# Minibinder mutants against a class E sortase

The target is a class E sortase from Micrococcales.

Target sequence: MHLPTVGELRPVAQGVALPILNLGVLGHYPSTDLPGEVGNFAVAGHRTTYGAPLWSIGELRPGDPVVVETAEGWHVYDLDRTEIIAPTQTEVIADVPGEPGAEPTQAWMVMTACHPKFSAAQRIAAFALLDRFVPRADGPPPEVGG

Starting minibinder: DNRMRIRQQLLDLYEQQVWKPRFIREEKDSKGYTYIYLLINTSAPSLRYRLVIRFDPEGELIDPRAKKQ

The two are predicted to dock like this:
């Protein structure tokens, strides 16, 4: 996953257990959708420890690109909003973020980390909507140096 | 040994993302911390990242970071 506006590049591994996140990578919530799918592609990452993959998540602004690169190509998402949430607010990873049980019509993704920095009192969630998919044959999009 | 296992696990994750890590160097500081420097080549020739893998004197992974170069 690329966060071009903050200069971050991290792999996304399957699972959100600490042995995975402590590698300094992002973890995919296994029960959530895949990149580019209608629904919600949900990931977690450390804010201030283990390489802090989401150190700068609070600096992202609406319209900032989030690019999920796969073997098939690039899923280009546009940041929609960030929210400060309680650690127990699991509805942020629902197929319609914040609306458990609702039928999704858009392709969402969400990144979650601790908030504020150096605290586990709250979490920050950054939500993005799929803008486009770029097939690998077309080469990398401008957002990732194409 | 634990350092080698964790290093390989992390490099495998970067390769699964179709990125190509290249070893630059390994350093040890006066306090026994190990630093492994890698260049991560992306699909875009102009976009590369420097990955720093750091281990404490006990061999525990700390602070793996990638920075745009």
């Amino acid at each position: 996953m690329h966060l071009p506006t903050v200069g971050e590049l991290r792999p996304v591994a399957q699972g959100v257990a600490l042995p995975i996140l402590n590698l300094g990578v992002l973890g995919h919530y296994p029960s959530t959708d895949l990149p580019g799918e209608v629904g919600n592609f949900a990931v977690a990452g450390h804010r201030t420890t283990y390489g802090a993959p989401l150190w700068s998540i609070g600096e992202l602004r609406p319209g900032d690109p989030v690019v999920v690169e796969t073997a098939e190509g690039w899923h280009v998402y546009d940041l929609d909003r960030t929210e400060i949430i309680a650690p127990t607010q699991t509805e942020v990873i629902a197929d319609v973020p914040g609306e458990p049980g609702a039928e999704p019509t858009q392709a969402w993704m969400v990144m979650t980390a601790c908030h504020p920095k150096f605290s586990a009192a709250q979490r920050i969630a950054a939500f993005a909507l799929l803008d486009r998919f770029v097939p690998r044959a077309d080469g990398p999009p401008p957002e990732v140096g194409g | 040994d634990n350092r080698m296992r964790i290093r390989q696990q992390l490099l495998d994750l970067y390769e699964q993302q179709v990125w190509k890590p290249r070893f630059i160097r390994e350093e040890k500081d006066s306090k026994g911390y190990t630093y492994i420097y890698l260049l991560i080549n992306t699909s875009a020739p102009s976009l590369r990242y420097r990955l720093v893998i750091r281990f404490d004197p006990e061999g525990e992974l700390i602070d793996p970071r990638a920075k745009k170069q």

All structures and all shifts in binding described here are computed predictions, and none has been checked by experiment.

## 1. Tyr49Phe

Tyr49Phe, in the binder's third strand, lowers predicted affinity. Tyr49 rests against target Glu8 and Leu9, whereas the mutant cannot be placed reliably on the target. Only the hydroxyl is removed, so it may matter despite having no modelled hydrogen bond. The starting design remains the baseline.

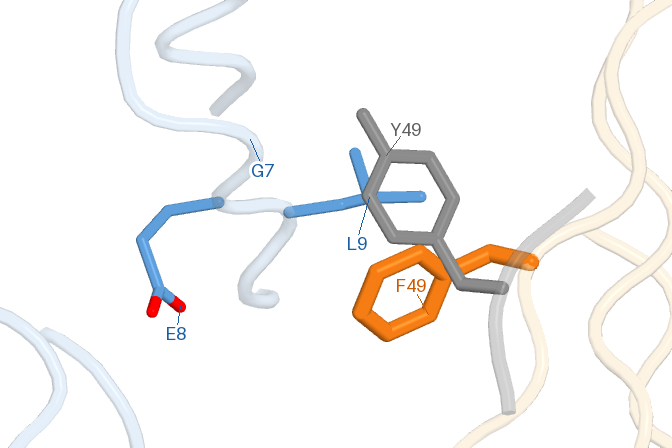
Tyr49Phe near target Gly7, Glu8 and Leu9, with the old side chain gray, the new one orange and target residues blue. Throughout, dashed lines are the polar contacts of just the one model drawn; the text follows the consensus of the predictions, so the two can differ.

## 2. Gln9Tyr and Gln17Asn

With Gln9Tyr and Gln17Asn in the first helix, the mutant is expected to be a weaker binder. Binder Gln9 touches target Leu23, while Gln17 meets target Pro11 and hydrogen-bonds to the Val12 backbone. The shorter asparagine may not reach that backbone, but the mutant's placement is uncertain and either mutation could be responsible.

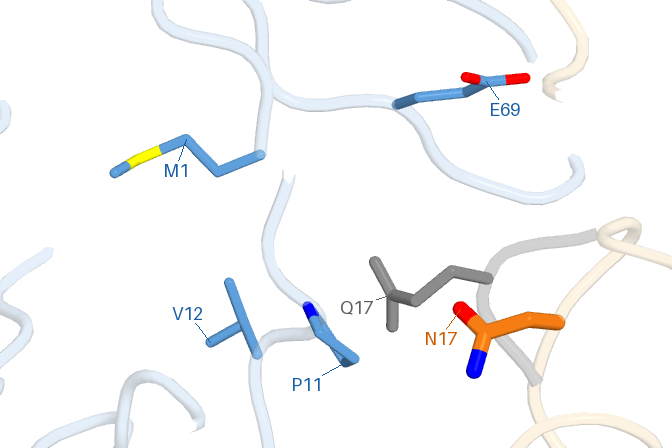
Gln17Asn overlaid on the baseline complex, near target Pro11, Val12 and Glu69.

## 3. Tyr14Phe and Leu51Phe

Tyr14Phe and Leu51Phe leave predicted affinity about the same. In the first helix, Phe14 keeps tyrosine's contact with target Pro11. In the third strand, Phe51 reaches target Arg10, where leucine had no steady partner. The extra contact brings no net gain, and the baseline stays.

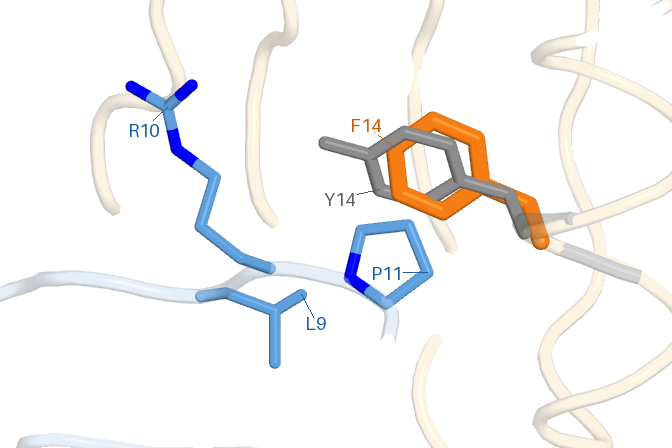
Tyr14Phe beside target Leu9, Arg10 and Pro11.

## 4. Gln9Leu, Trp19Asn and Leu61Tyr

Computed binding goes down sharply with Gln9Leu, Trp19Asn and Leu61Tyr, and no dependable complex emerges. Binder Gln9 and Leu61 both touch target Leu23. Trp19, in the first strand, lies against target His2, Leu9, Arg10, Pro11 and Glu69 and hydrogen-bonds to Glu69. Losing its broad ring is a plausible cause, though the three mutations are not separated.

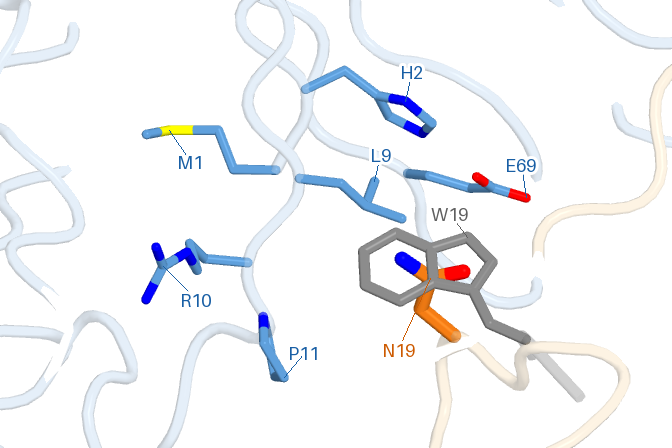
Trp19Asn superimposed on the baseline complex, near target His2, Leu9, Arg10, Pro11 and Glu69.

## 5. Leu61Asn

The loop mutation Leu61Asn ranks lower. Leucine makes a hydrophobic contact with target Leu23, and with asparagine the binding mode becomes uncertain. A polar amide is probably a poor partner for that nonpolar side chain.

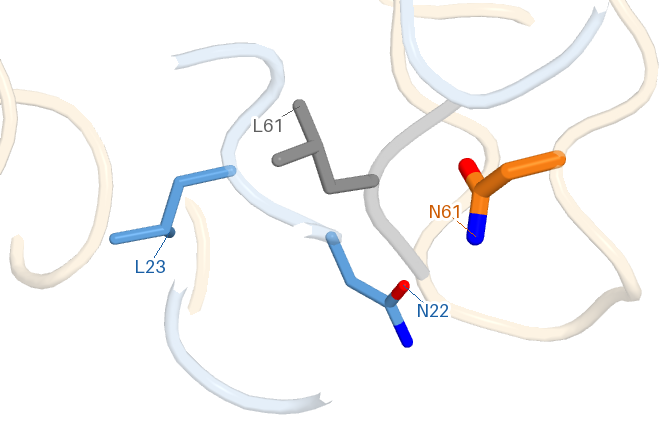
Leu61Asn overlaid on the baseline complex, beside target Asn22 and Leu23.

## 6. Tyr14Phe

Predicted affinity falls with Tyr14Phe alone. Tyrosine sits against target Pro11, but this mutant has no reliable placement. Since mutant 3 held level, Leu51Phe may have compensated there for the missing hydroxyl.

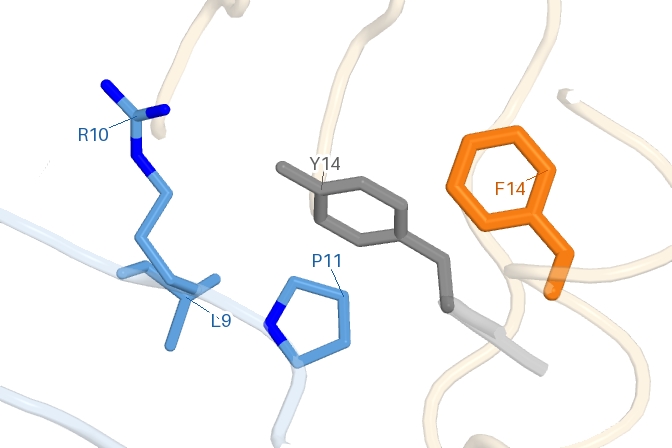
Tyr14Phe superimposed on the baseline complex, near target Leu9, Arg10 and Pro11.

## 7. Tyr49His

Tyr49His is expected to be a weaker binder. The model is too uncertain to show whether histidine keeps the contacts with target Glu8 and Leu9. Both replacement rings fall short, suggesting that tyrosine's combination of reach and polar tip suits this spot.

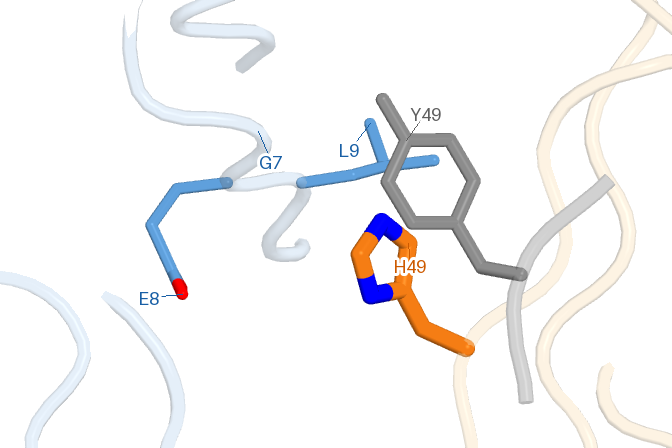
Tyr49His next to target Gly7, Glu8 and Leu9.

## 8. Ile6Met, Leu10Met and Ala44Ile

For Ile6Met, Leu10Met and Ala44Ile together, predicted affinity is lower. In the first helix, Ile6 grazes target Leu23, and Leu10 grazes Leu23 and Val25. Binder Ala44, in a loop, meets target Pro140 and Gly145. Isoleucine might crowd that spot, but without a trustworthy complex the cause stays open.

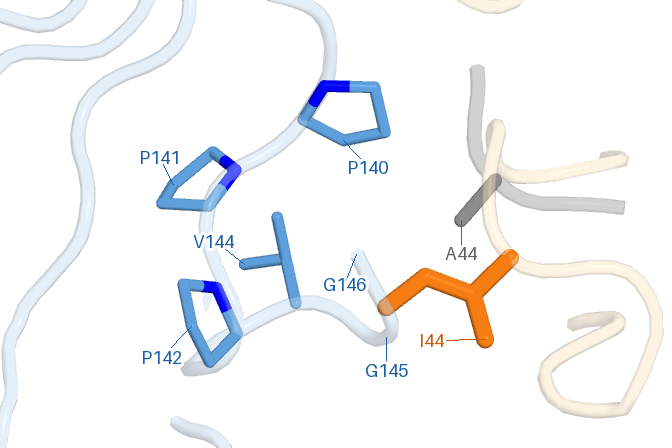
Ala44Ile overlaid on the baseline complex, near target Pro140, Val144 and Gly145.

## 9. Trp19Glu

Trp19Glu sends computed binding far down. The mutant finds no clear position on the target. Glutamate cannot cover target Leu9 and Pro11 as the indole does, and it would put a negative charge near target Glu69 in place of a hydrogen-bond donor. Both effects probably contribute.

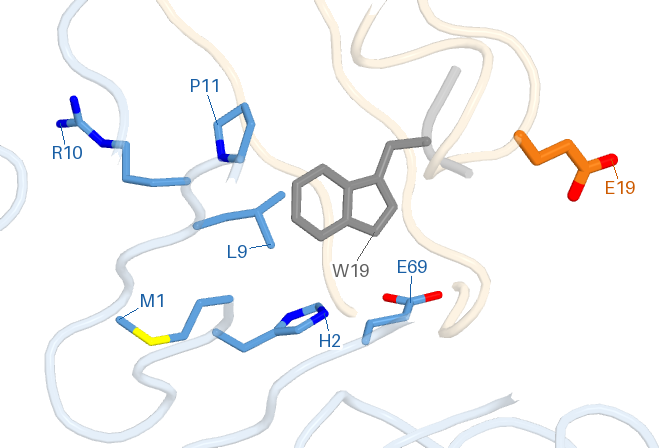
Trp19Glu superimposed on the baseline complex, near target His2, Leu9, Pro11 and Glu69.

## 10. Leu10Ile and Arg65Gln

Predicted affinity rises with Leu10Ile and Arg65Gln. Ile10 sits firmly against target Leu23, which leucine only brushed. In the fourth strand, Gln65 trades arginine's contact with target Gly51 for a hydrogen bond to target Arg10, perhaps also easing repulsion between positive charges.

Elsewhere, binder Tyr14 now touches target Leu9 and hydrogen-bonds to its backbone, and Gln17 settles against target Val12. Binder Trp19 loses target Arg10 and Pro11, and Ser43 loses its bond to target Glu69. Neither mutation can be credited alone, and both enter the new baseline.

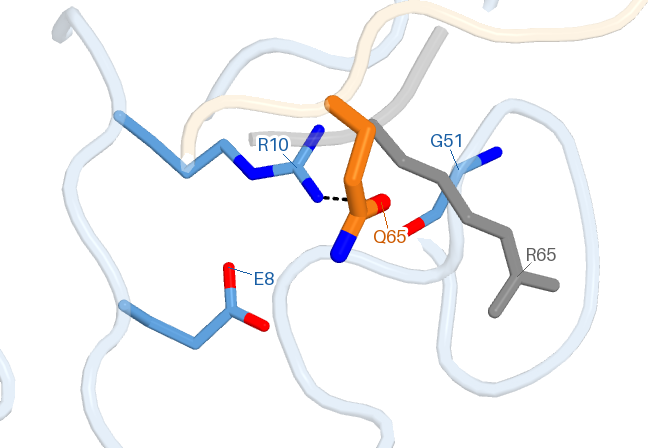
Arg65Gln with target Glu8, Arg10 and Gly51.

## 11. Gln8Lys, Tyr14Phe and Val18Gly

The mutant carrying Gln8Lys, Tyr14Phe and Val18Gly ranks far lower. Binder Gln8 has no steady partner, and Val18, in the loop after the helix, touches target Glu69. Phe14 cannot make tyrosine's hydrogen bond to the target Leu9 backbone. That fits mutant 6, although the complex is unresolved and the other mutations may contribute.

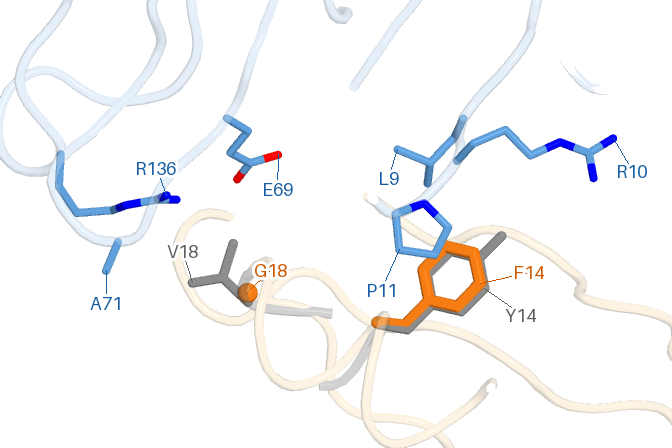
Tyr14Phe and Val18Gly overlaid on the baseline complex, near target Leu9, Pro11, Glu69 and Arg136.

## 12. Ala44Gly

Ala44Gly is expected to be a stronger binder. Alanine touches target Pro140, while glycine makes no lasting contact, so contacts do not explain the gain. Glycine may let the loop adopt a more comfortable shape. This becomes the baseline.

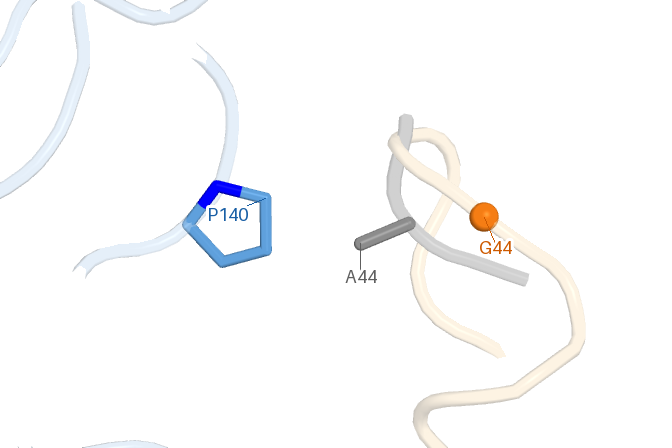
Ala44Gly beside target Pro140.

## 13. Ile10Leu and Pro64Asn

Computed binding goes down with Ile10Leu and Pro64Asn. Leu10 still meets target Leu23. In the fourth strand, Asn64 keeps the backbone bond to target Arg10 and replaces proline's packing against Leu23 and Gly24 with hydrogen bonds to their backbones. Binder Tyr49 gains a bond to target His2, but Tyr14 loses its bond to target Leu9. The new bonds may not repay that loss or the loss of proline's rigidity.

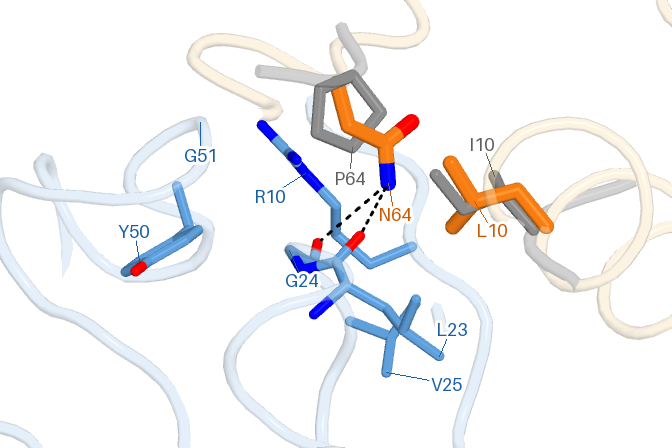
Pro64Asn and Ile10Leu near target Arg10, Leu23, Gly24 and Val25.

## 14. Thr42Arg

Predicted affinity is lower for the loop mutation Thr42Arg. Threonine has no steady partner, and arginine only skims target Ala71 and Arg136. It likely brings like charges together with little packing in return.

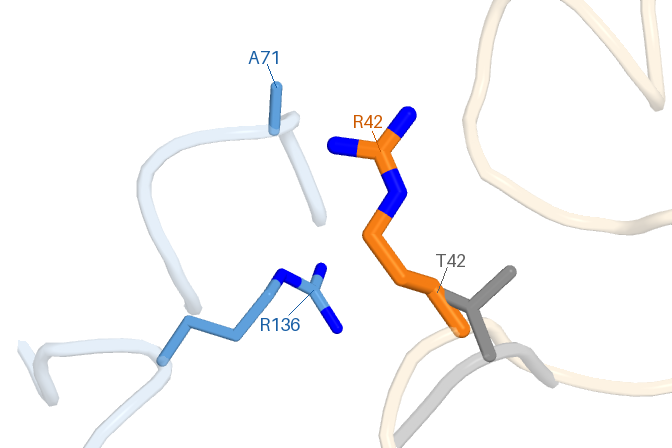
Thr42Arg near target Ala71 and Arg136.

## 15. Val18Thr and Asp63Asn

Val18Thr with Asp63Asn is expected to be a much weaker binder. Valine lies against target Glu69, Ala71 and Arg136, while threonine hydrogen-bonds to Glu69 and Arg136 and packs only against the latter. In the fourth strand, Asn63 touches target Gly51 as aspartate did. Contacts do not account for so large a drop, though burying a hydroxyl or removing the charge could be costly.

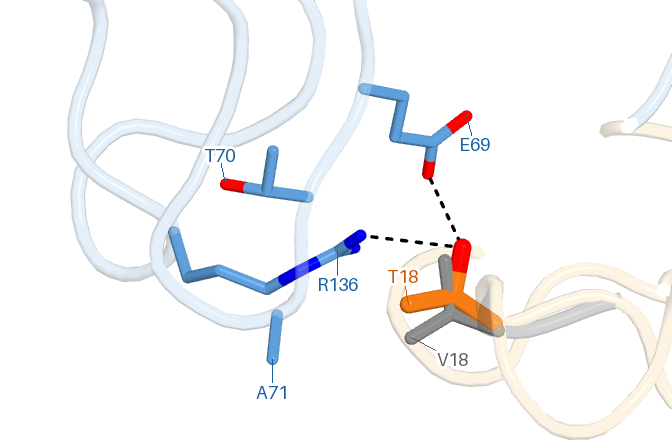
Val18Thr with target Glu69, Ala71 and Arg136.

## 16. Ile10Met and Gln17Tyr

With Ile10Met and Gln17Tyr, predicted affinity falls steeply and the binder's position is uncertain. Ile10 had contacted target Leu23, while Gln17 lay along target Pro11 and Val12 and bonded to the Val12 backbone. A bulky ring is unlikely to reproduce that amide bond, though methionine may share the blame.

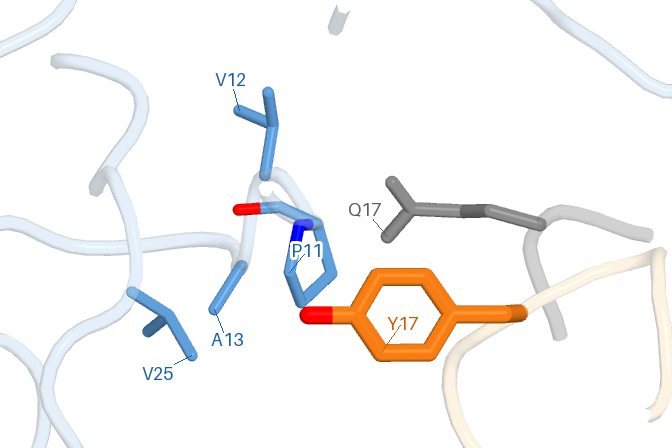
Gln17Tyr superimposed on the baseline complex, near target Pro11, Val12, Ala13 and Val25.

## 17. Ile10Phe

Ile10Phe ranks far lower. Isoleucine fits against target Leu23, whereas phenylalanine yields no convincing complex. The space beside the helix probably suits a compact aliphatic group and is too tight for a ring.

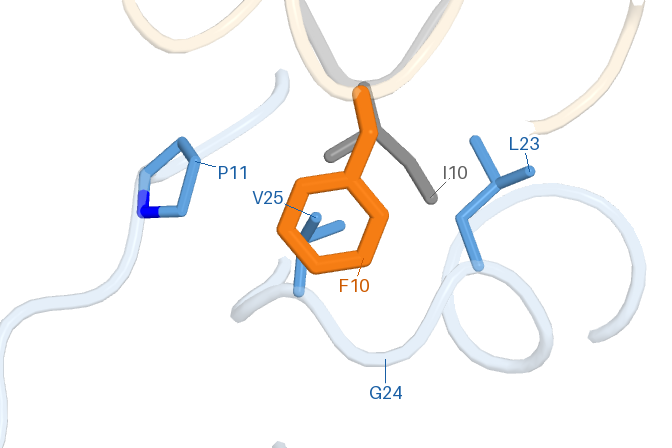
Ile10Phe near target Pro11, Leu23, Gly24 and Val25.

## 18. Val18Gly

Computed binding goes up with Val18Gly alone. Valine's packing against target Glu69, Ala71 and Arg136 shrinks to glancing contact with the two charged residues. Binder Leu47 gains target Val144, Asp63 gains target Tyr50, and Gln65 regains its bond to target Arg10, while Ile10 loses target Leu23.

Removing the side chain may let the binder settle better. The result also suggests that glycine was not the main problem in mutant 11, although that baseline differed. Gly18 is carried forward.

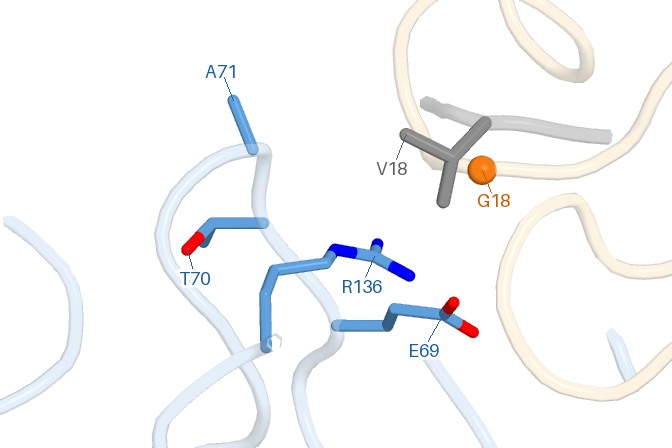
Val18Gly beside target Glu69, Ala71 and Arg136.

## 19. Met4Glu, Thr42Val and Asp63Ser

Predicted affinity is higher with Met4Glu, Thr42Val and Asp63Ser. Binder position 4 has no steady contact before or after, and Val42 brushes target Arg136 as threonine did. Ser63 touches target Tyr50 and Gly51 more lightly than aspartate.

Next door, binder Ile62 gains a backbone-to-backbone hydrogen bond with target Gly51, and Leu61 reaches target Tyr50. Binder Trp19 gains packing against target Glu69, while the Leu47 contact with target Val144 and the Gln65 bond to target Arg10 disappear. The smaller serine may let the backbones approach, but no mutation is isolated. All three are kept.

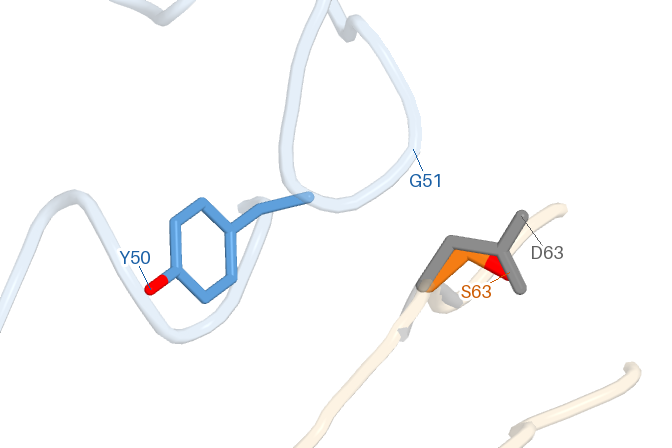
Asp63Ser beside target Tyr50 and Gly51.

## The best design

Mutant 19 is the best overall, with a confidently modelled interface and far higher predicted affinity than the start. It carries Met4Glu, Leu10Ile, Val18Gly, Thr42Val, Ala44Gly, Asp63Ser and Arg65Gln.

Final sequence: DNRERIRQQILDLYEQQGWKPRFIREEKDSKGYTYIYLLINVSGPSLRYRLVIRFDPEGELISPQAKKQ

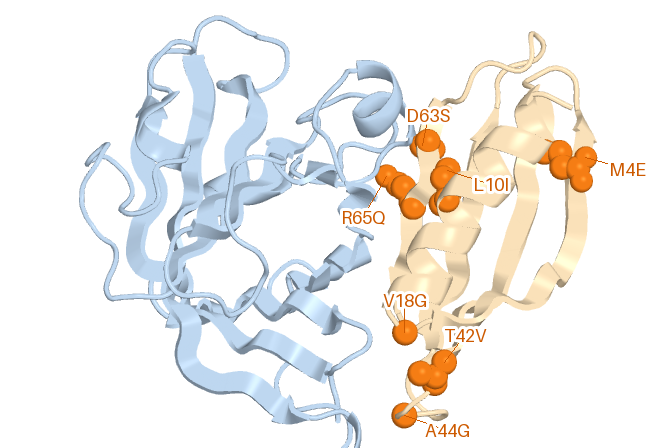
The final complex, with the target pale blue, the binder pale orange and side chains that differ from the start as orange spheres.

## What this target wants

The predictions favor a binder that covers the target's Leu9 to Ala13 stretch and hydrogen-bonds to its backbone. Binder Tyr14 and Gln17 supply such bonds through a hydroxyl and an amide, and Pro64 bonds to target Arg10 through its own backbone. Leu13 and Tyr49 add packing, while Trp19 spans target His2, Leu9 and Glu69.

Around target Leu23 and Tyr50, the models favor compact nonpolar residues such as binder Leu61 and Pro64, with Ile10 nearby. Binder Asn41 and Ser43 offer short polar groups to target Glu69 and Arg136. Glycine is preferred at binder positions 18 and 44, and Ser63 and Gln65 have support only in combinations.

The predictions argue against an acid at binder position 19, phenylalanine at 10, arginine at 42, asparagine at 61, and removing the hydroxyl of Tyr14 or Tyr49 on its own. Extra hydrogen bonds do not guarantee higher predicted affinity, and two of the gains come from simply removing a side chain.